Side-chain swaps in a nanobody against an archaeal HTH iclR-type protein

The starting design was a 124-residue nanobody that sat with all three CDR loops and part of its framework against an HTH iclR-type domain-containing protein from Candidatus Aenigmatarchaeota archaeon.

Target, possibly one domain of the protein: MEKSKRPSFYKNTSENVLKIFDVLKKARDEDGSYLTVSEISRRSGLHRWTVSRTIDMYMSQFLDVVMPEELEHVGVKIKLVRLSDPGIKKDAVLRSIRIKI

Starting nanobody: QVQLQESGGGLVQAGGSLRLSCATSTHNLSEYIFAWFRQAPGKEREFVAVLFPSGTDTDYANSVKNRFTISRDNAKNTVYLQMNSLKPEDTAVYYCAAIRIEPRRNGPPTSLNWGQGTQVTVSS

Predicted structure:
Amino acid sequence: MEKSKRPSFYKNTSENVLKIFDVLKKARDEDGSYLTVSEISRRSGLHRWTVSRTIDMYMSQFLDVVMPEELEHVGVKIKLVRLSDPGIKKDAVLRSIRIKI
Amino acid sequence: QVQLQESGGGLVQAGGSLRLSCATSTHNLSEYIFAWFRQAPGKEREFVAVLFPSGTDTDYANSVKNRFTISRDNAKNTVYLQMNSLKPEDTAVYYCAAIRIEPRRNGPPTSLNWGQGTQVTVSS
């Protein structure tokens, strides 16, 4: 793996994960609310596509994800997300991002 | 199963405002998605608005955007639909609906639970 590519890519990915984690942690601590990808995007400042990809690629093992089928029939297709355990620490999430061995 | 009872419907002149209420039997509104639907005579029930568990994340049908606002009051266990700039096309029976949020686990998905509806009539 090339060093110049790895540091820049790793820093950007880690920053995105931390922004999303902070949003989800705050919501989990306040009232346990699930958030939509759009709401995470608004609160984190990240584009919705970046939020969705970052969650799917790096964070899914730490999250509860709900997609209510009942609303799909009326054109509301939505994914709801929260931290699965309020005790999850950002260090555990960052360690799971294994860009280097 | 959560119980839902709509109220606040009535007759209003075009351009007027009306607030619908949906009293719920739950003491934790954050466990649910709440929505409003409406059904005009001879038409299918159509989506109006949805309120996600955070209480601040919402979505609306294009026909009601910027005129209608869905909200809730956790202390009163009640969901609202504020309807402004009403048009005769908004005439319908309005239904409150709820889905309990459950984590991804084994088991059947929950169904949409409905209230009995409240009539809104907008005269020209």

Residues were numbered sequentially along each chain, not by an antibody scheme. Nanobody I33, F37, F47, F52 and P53 covered a nonpolar surface formed by target P68, L71, V74, V76, I78 and L80. Nanobody D57 hydrogen-bonded to target T36 and formed a salt bridge with target R42, while CDR3 met target Y34, E70 and L71. All structures and outcomes here were predicted by computation, and none was tested experimentally.

The first design, F52L with D57V, ranked far lower than the start. Leucine touched target L80 in place of T36 and I78. Valine lay against target E39, unable to keep aspartate's hydrogen bond or salt bridge. Either swap could have been costly.

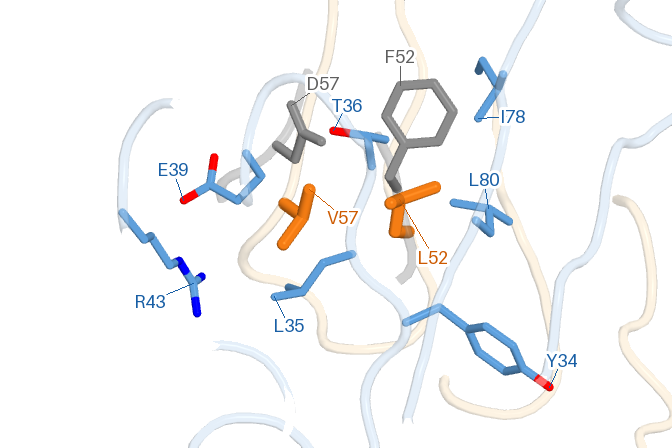
F52L and D57V near target T36, E39, I78 and L80, with old side chains gray, new ones orange and target residues blue. Dashes in these pictures mark polar contacts in a single prediction; the text goes by what most predictions agree on, which may be fewer bonds.

S54Y with S111G was predicted to bind far worse than the start. Tyrosine rested on target S33 and Y34, which serine had only grazed. The glycine backbone gained a hydrogen bond to target E70, but nanobody T110 lost its bonds to that residue, possibly outweighing the gains.

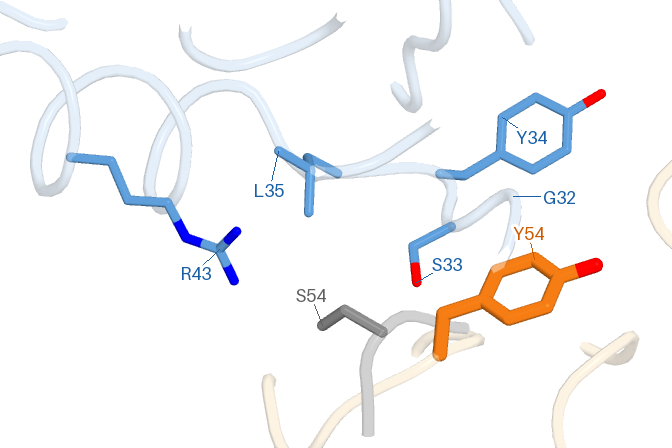
S54Y beside target S33, Y34 and L35.

Combining S54N and D57Q was computed to be unfavorable. Asparagine remained at the margin of the interface. Glutamine still hydrogen-bonded to target T36 and removed a repulsion with target E39, but gave up the salt bridge to target R42, suggesting that the charge was useful on balance.

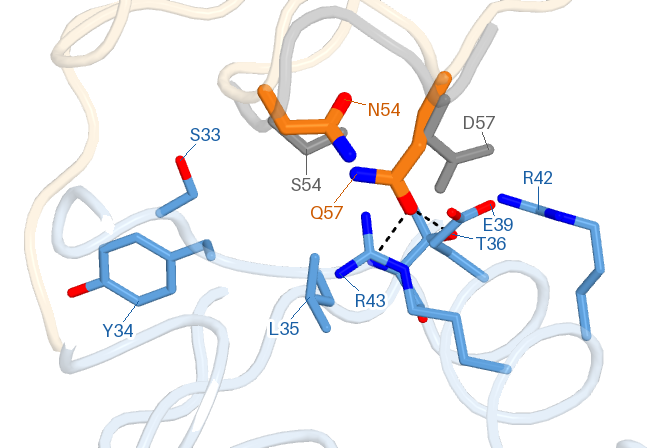
S54N and D57Q near target Y34, T36, E39 and R42.

A design carrying S54A, I99N and I101E ranked lower than the start. Alanine made only glancing contacts, while the polar replacements lost the isoleucines' hold on target E70, L71 and Y34, and the nanobody shifted. These CDR3 positions probably needed nonpolar bulk.

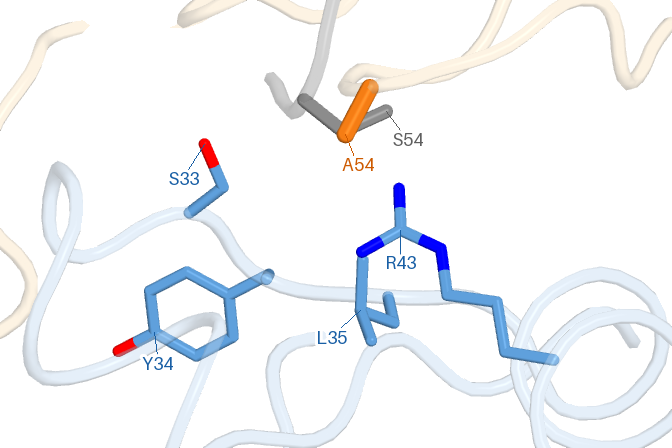
S54A beside target S33, Y34, L35 and R43.

F52M with L112I was predicted to bind better and became the parent sequence, the basis for further swaps and comparisons. Methionine kept the contacts with target T36 and I78, as isoleucine did with target E70. Nearby, nanobody I33 traded target L71 for I78, F37 reached target L71 and I101 reached target V66, although T110 lost a backbone bond. Flexible methionine may have let the surfaces settle together, but neither swap was tried alone.

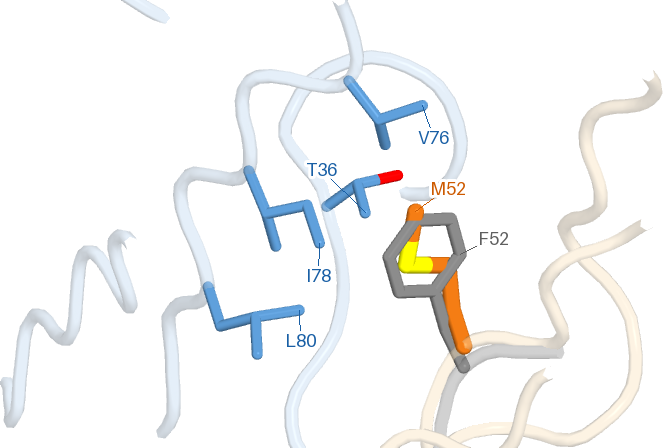
F52M among target T36, V76, I78 and L80.

With S30D and T110V, the nanobody was expected to be a far weaker binder than the new parent sequence. S30 had hydrogen-bonded to target D31, while T110 only brushed target E70. No reliable placement emerged, so repulsion between the new aspartate and target D31 remained a conjecture.

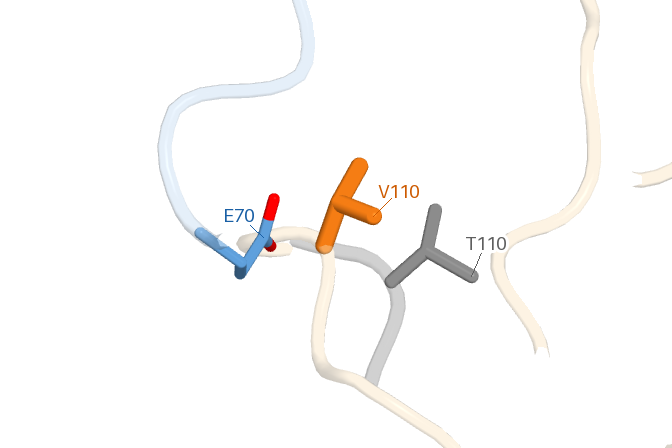
T110V beside target E70.

S54E with T56P ranked far lower. In the parent sequence, both positions hydrogen-bonded to target E39, and T56 also to target R43. Glutamate bonded to target S33 instead but brought its negative charge near target D31. Proline touched target R42 but had no hydroxyl to replace threonine's bonds, a likely further cost.

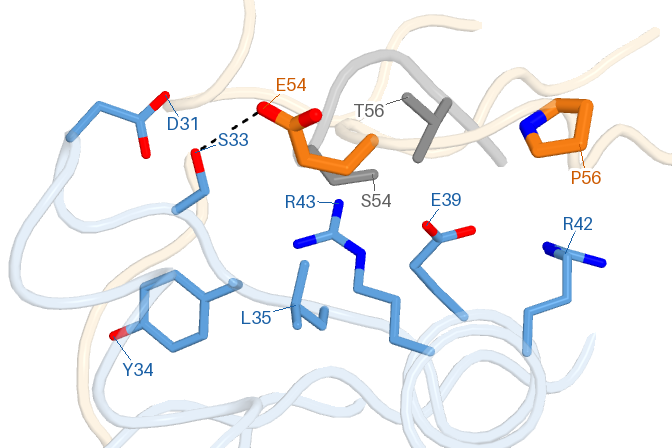
S54E and T56P near target D31, S33, E39, R42 and R43.

Together, I33V, E102V and S111G were computed to be favorable, and all entered the parent sequence. V33 met target L71 and I78, releasing target P68 and L80, while V102 stayed peripheral. The G111 backbone bonded to target E70, and nanobody R105 gained a salt bridge with target D64. These bonds may have offset some lost framework packing, though S111G had also appeared in a much poorer design alongside S54Y.

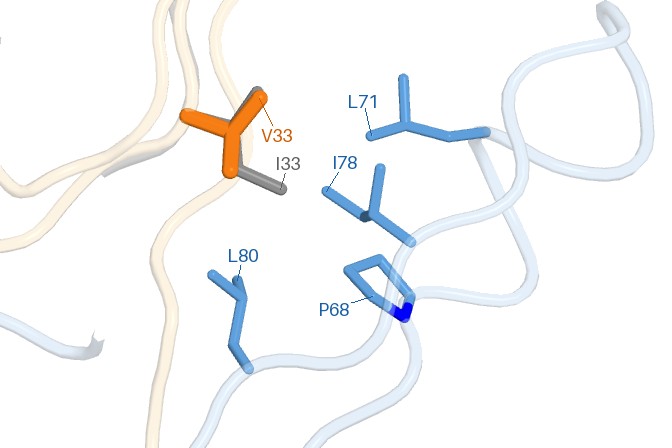
I33V among target P68, L71, I78 and L80.

I99L with I112F ranked higher still, and both swaps were carried forward. Leucine lay against target P68 and E70, where isoleucine had met E70 and L71, and phenylalanine maintained the contact with target E70. Nanobody F47 regained target V74 and V50 reached target L71, suggesting a closer fit across the nonpolar surface.

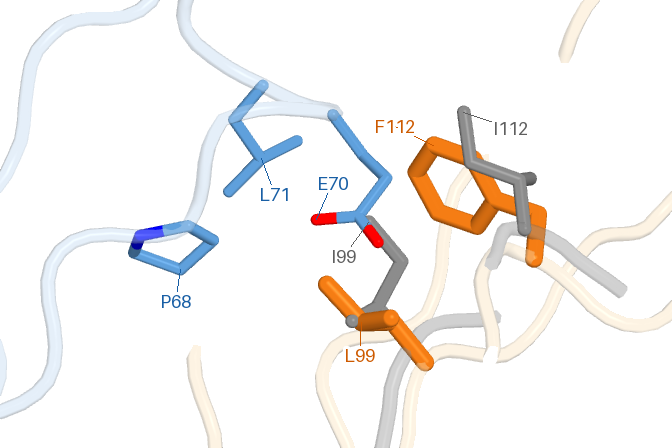
I99L and I112F beside target P68, E70 and L71.

M52R with D59I was predicted to bind far worse than this parent sequence. Arginine retained methionine's partners and added target S38, and isoleucine engaged target V76 and I78. However, the nanobody moved, V33 and V50 left target L71, and S30 lost its bond to target D31. A charge beside target I78 may have been hard to accommodate.

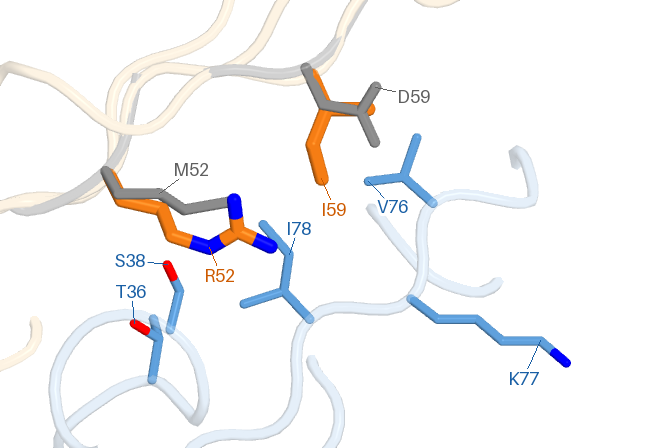
M52R and D59I near target T36, S38, V76 and I78, with the old nanobody laid onto the new pose.

The pair N28T and L99G was computed to be highly unfavorable. Position 28 gave up only a faint contact with target D31. Glycine, lacking a side chain, abandoned leucine's packing against target P68 and E70, probably the larger loss.

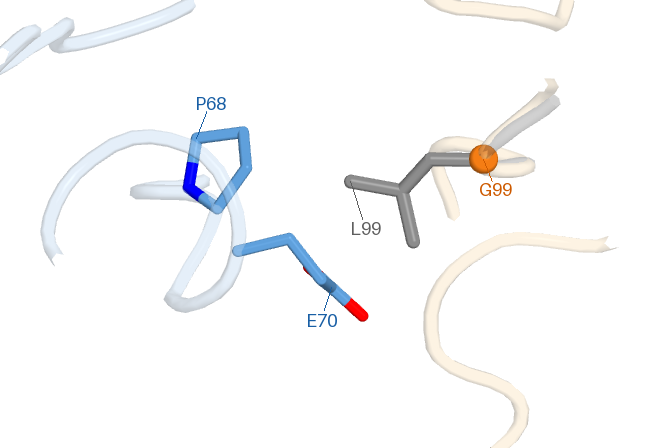
L99G beside target P68 and E70.

S30D with T56D ranked far lower. The hydrogen bonds from these positions to target D31, E39 and R43 disappeared, and neither aspartate found a stable partner in the shifted complex. Repulsion from target D31 and E39 was a plausible cause.

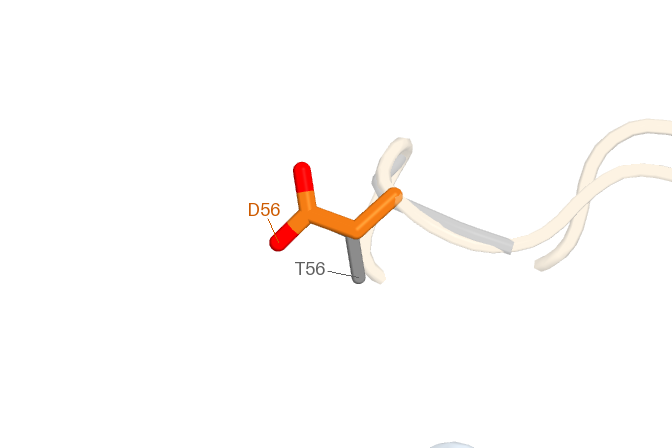
T56D, with the old nanobody laid onto the new pose and no target residue close enough to draw.

A design with D59L, R104D and R105S was expected to be a much weaker binder. Position 59 still only skimmed target V76, position 104 lost its light touch on target V65, and the nanobody shifted. Removing both arginines broke the salt bridge from R105 to target D64 and left the loop more negative, which likely suited that acidic neighbor poorly.

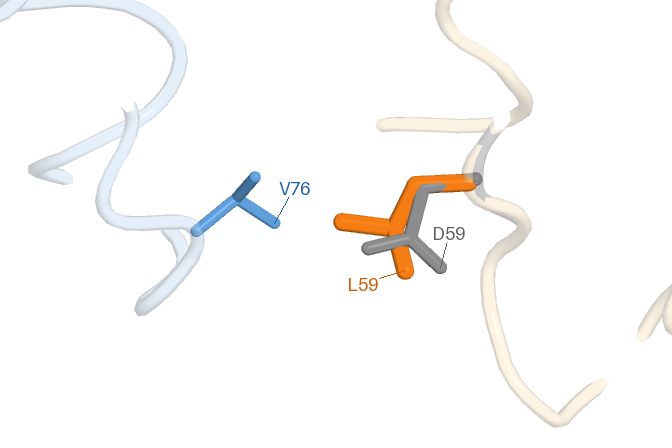
D59L near target V76, with the old nanobody laid onto the new pose.

D57P with F112L was predicted to bind far worse. Proline, with neither a carboxylate nor a backbone NH, lost the bonds to target T36, E39 and R42. Leucine scarcely reached target E70, where phenylalanine had rested. Two separate parts of the interface appeared to loosen at once.

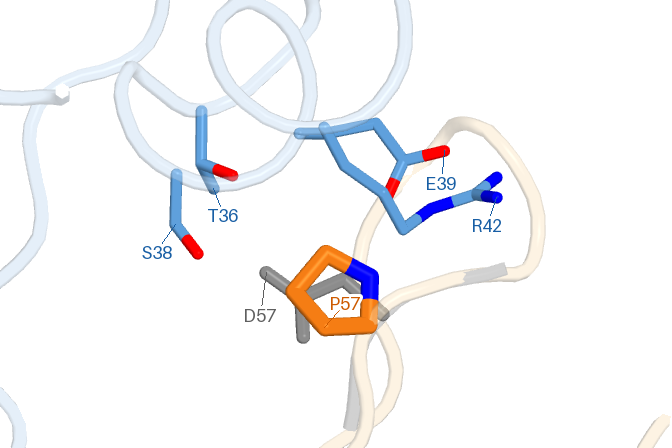
D57P near target T36, S38, E39 and R42.

V50M with I101F ranked far lower. V50 had contacted target L71, and I101 had fitted against target Y34, V66 and L80. The larger side chains may have crowded these sites, but the complex was too uncertain for its contacts to explain the result.

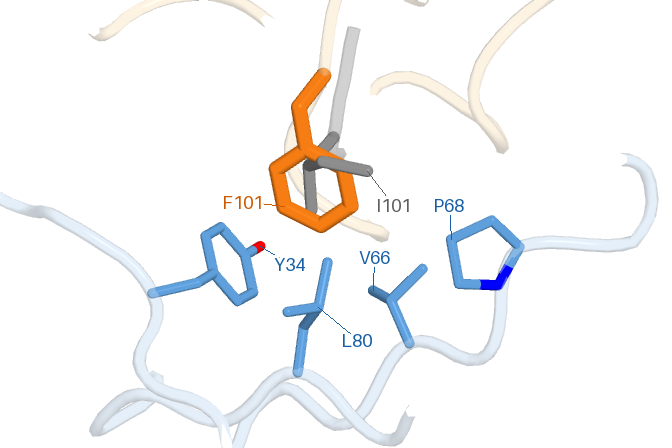
I101F among target Y34, V66, P68 and L80.

D57G with I101L was computed to be unfavorable. Glycine preserved the backbone hydrogen bond to target E39 but lost the side-chain bonds to target T36 and R42. Leucine held target Y34 and L80 but missed V66, perhaps because it branches differently from isoleucine.

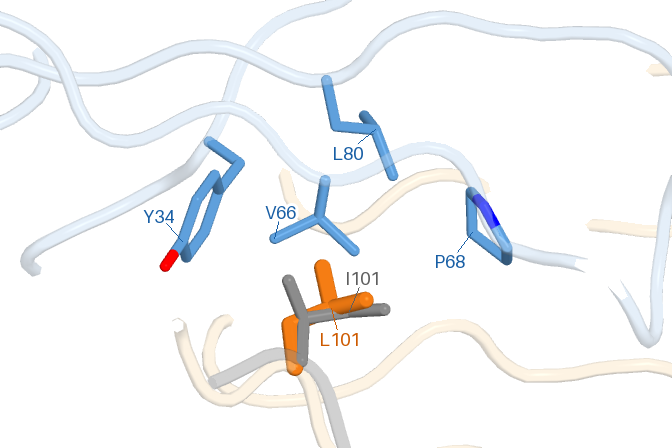
I101L among target Y34, V66, P68 and L80.

The best design overall carried I33V, F52M, I99L, E102V, S111G and L112F relative to the start. It was predicted to bind far better than the start, with a confidently modelled interface.

Final nanobody: QVQLQESGGGLVQAGGSLRLSCATSTHNLSEYVFAWFRQAPGKEREFVAVLMPSGTDTDYANSVKNRFTISRDNAKNTVYLQMNSLKPEDTAVYYCAALRIVPRRNGPPTGFNWGQGTQVTVSS

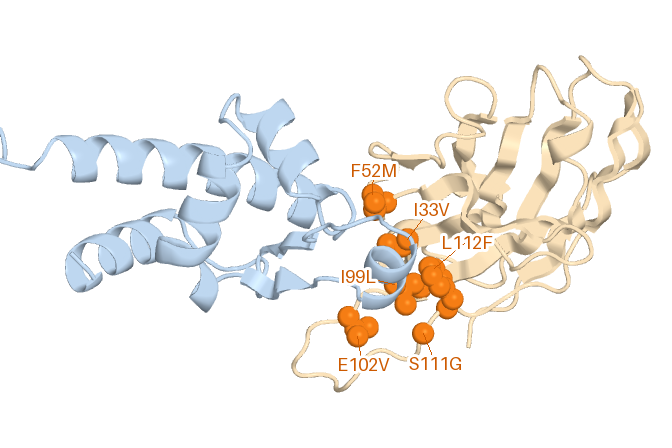
The whole final complex, with the target pale blue, the nanobody pale orange and side chains that differ from the start as orange spheres.

Because swaps always came in groups, the preferences of single positions were inferred. The predictions favored nonpolar side chains over the target surface from V66 to L80: valines at nanobody positions 33 and 50, framework F37 and F47, M52, P53, L99 and I101. Target E70 was best met by nanobody F112 and the backbone of G111. Around this core, they favored small hydroxyl side chains at nanobody positions 30, 54 and 56 for target D31, E39 and R43, aspartate at 57 for target T36 and R42, and arginine at 105 for target D64.

The predictions disfavored designs with acids at nanobody positions 30, 54 or 56, proline at 56, any tested replacement of D57, arginine or leucine at 52, loss of nonpolar bulk at 99 or 101, or enlargement of 50 and 101 together.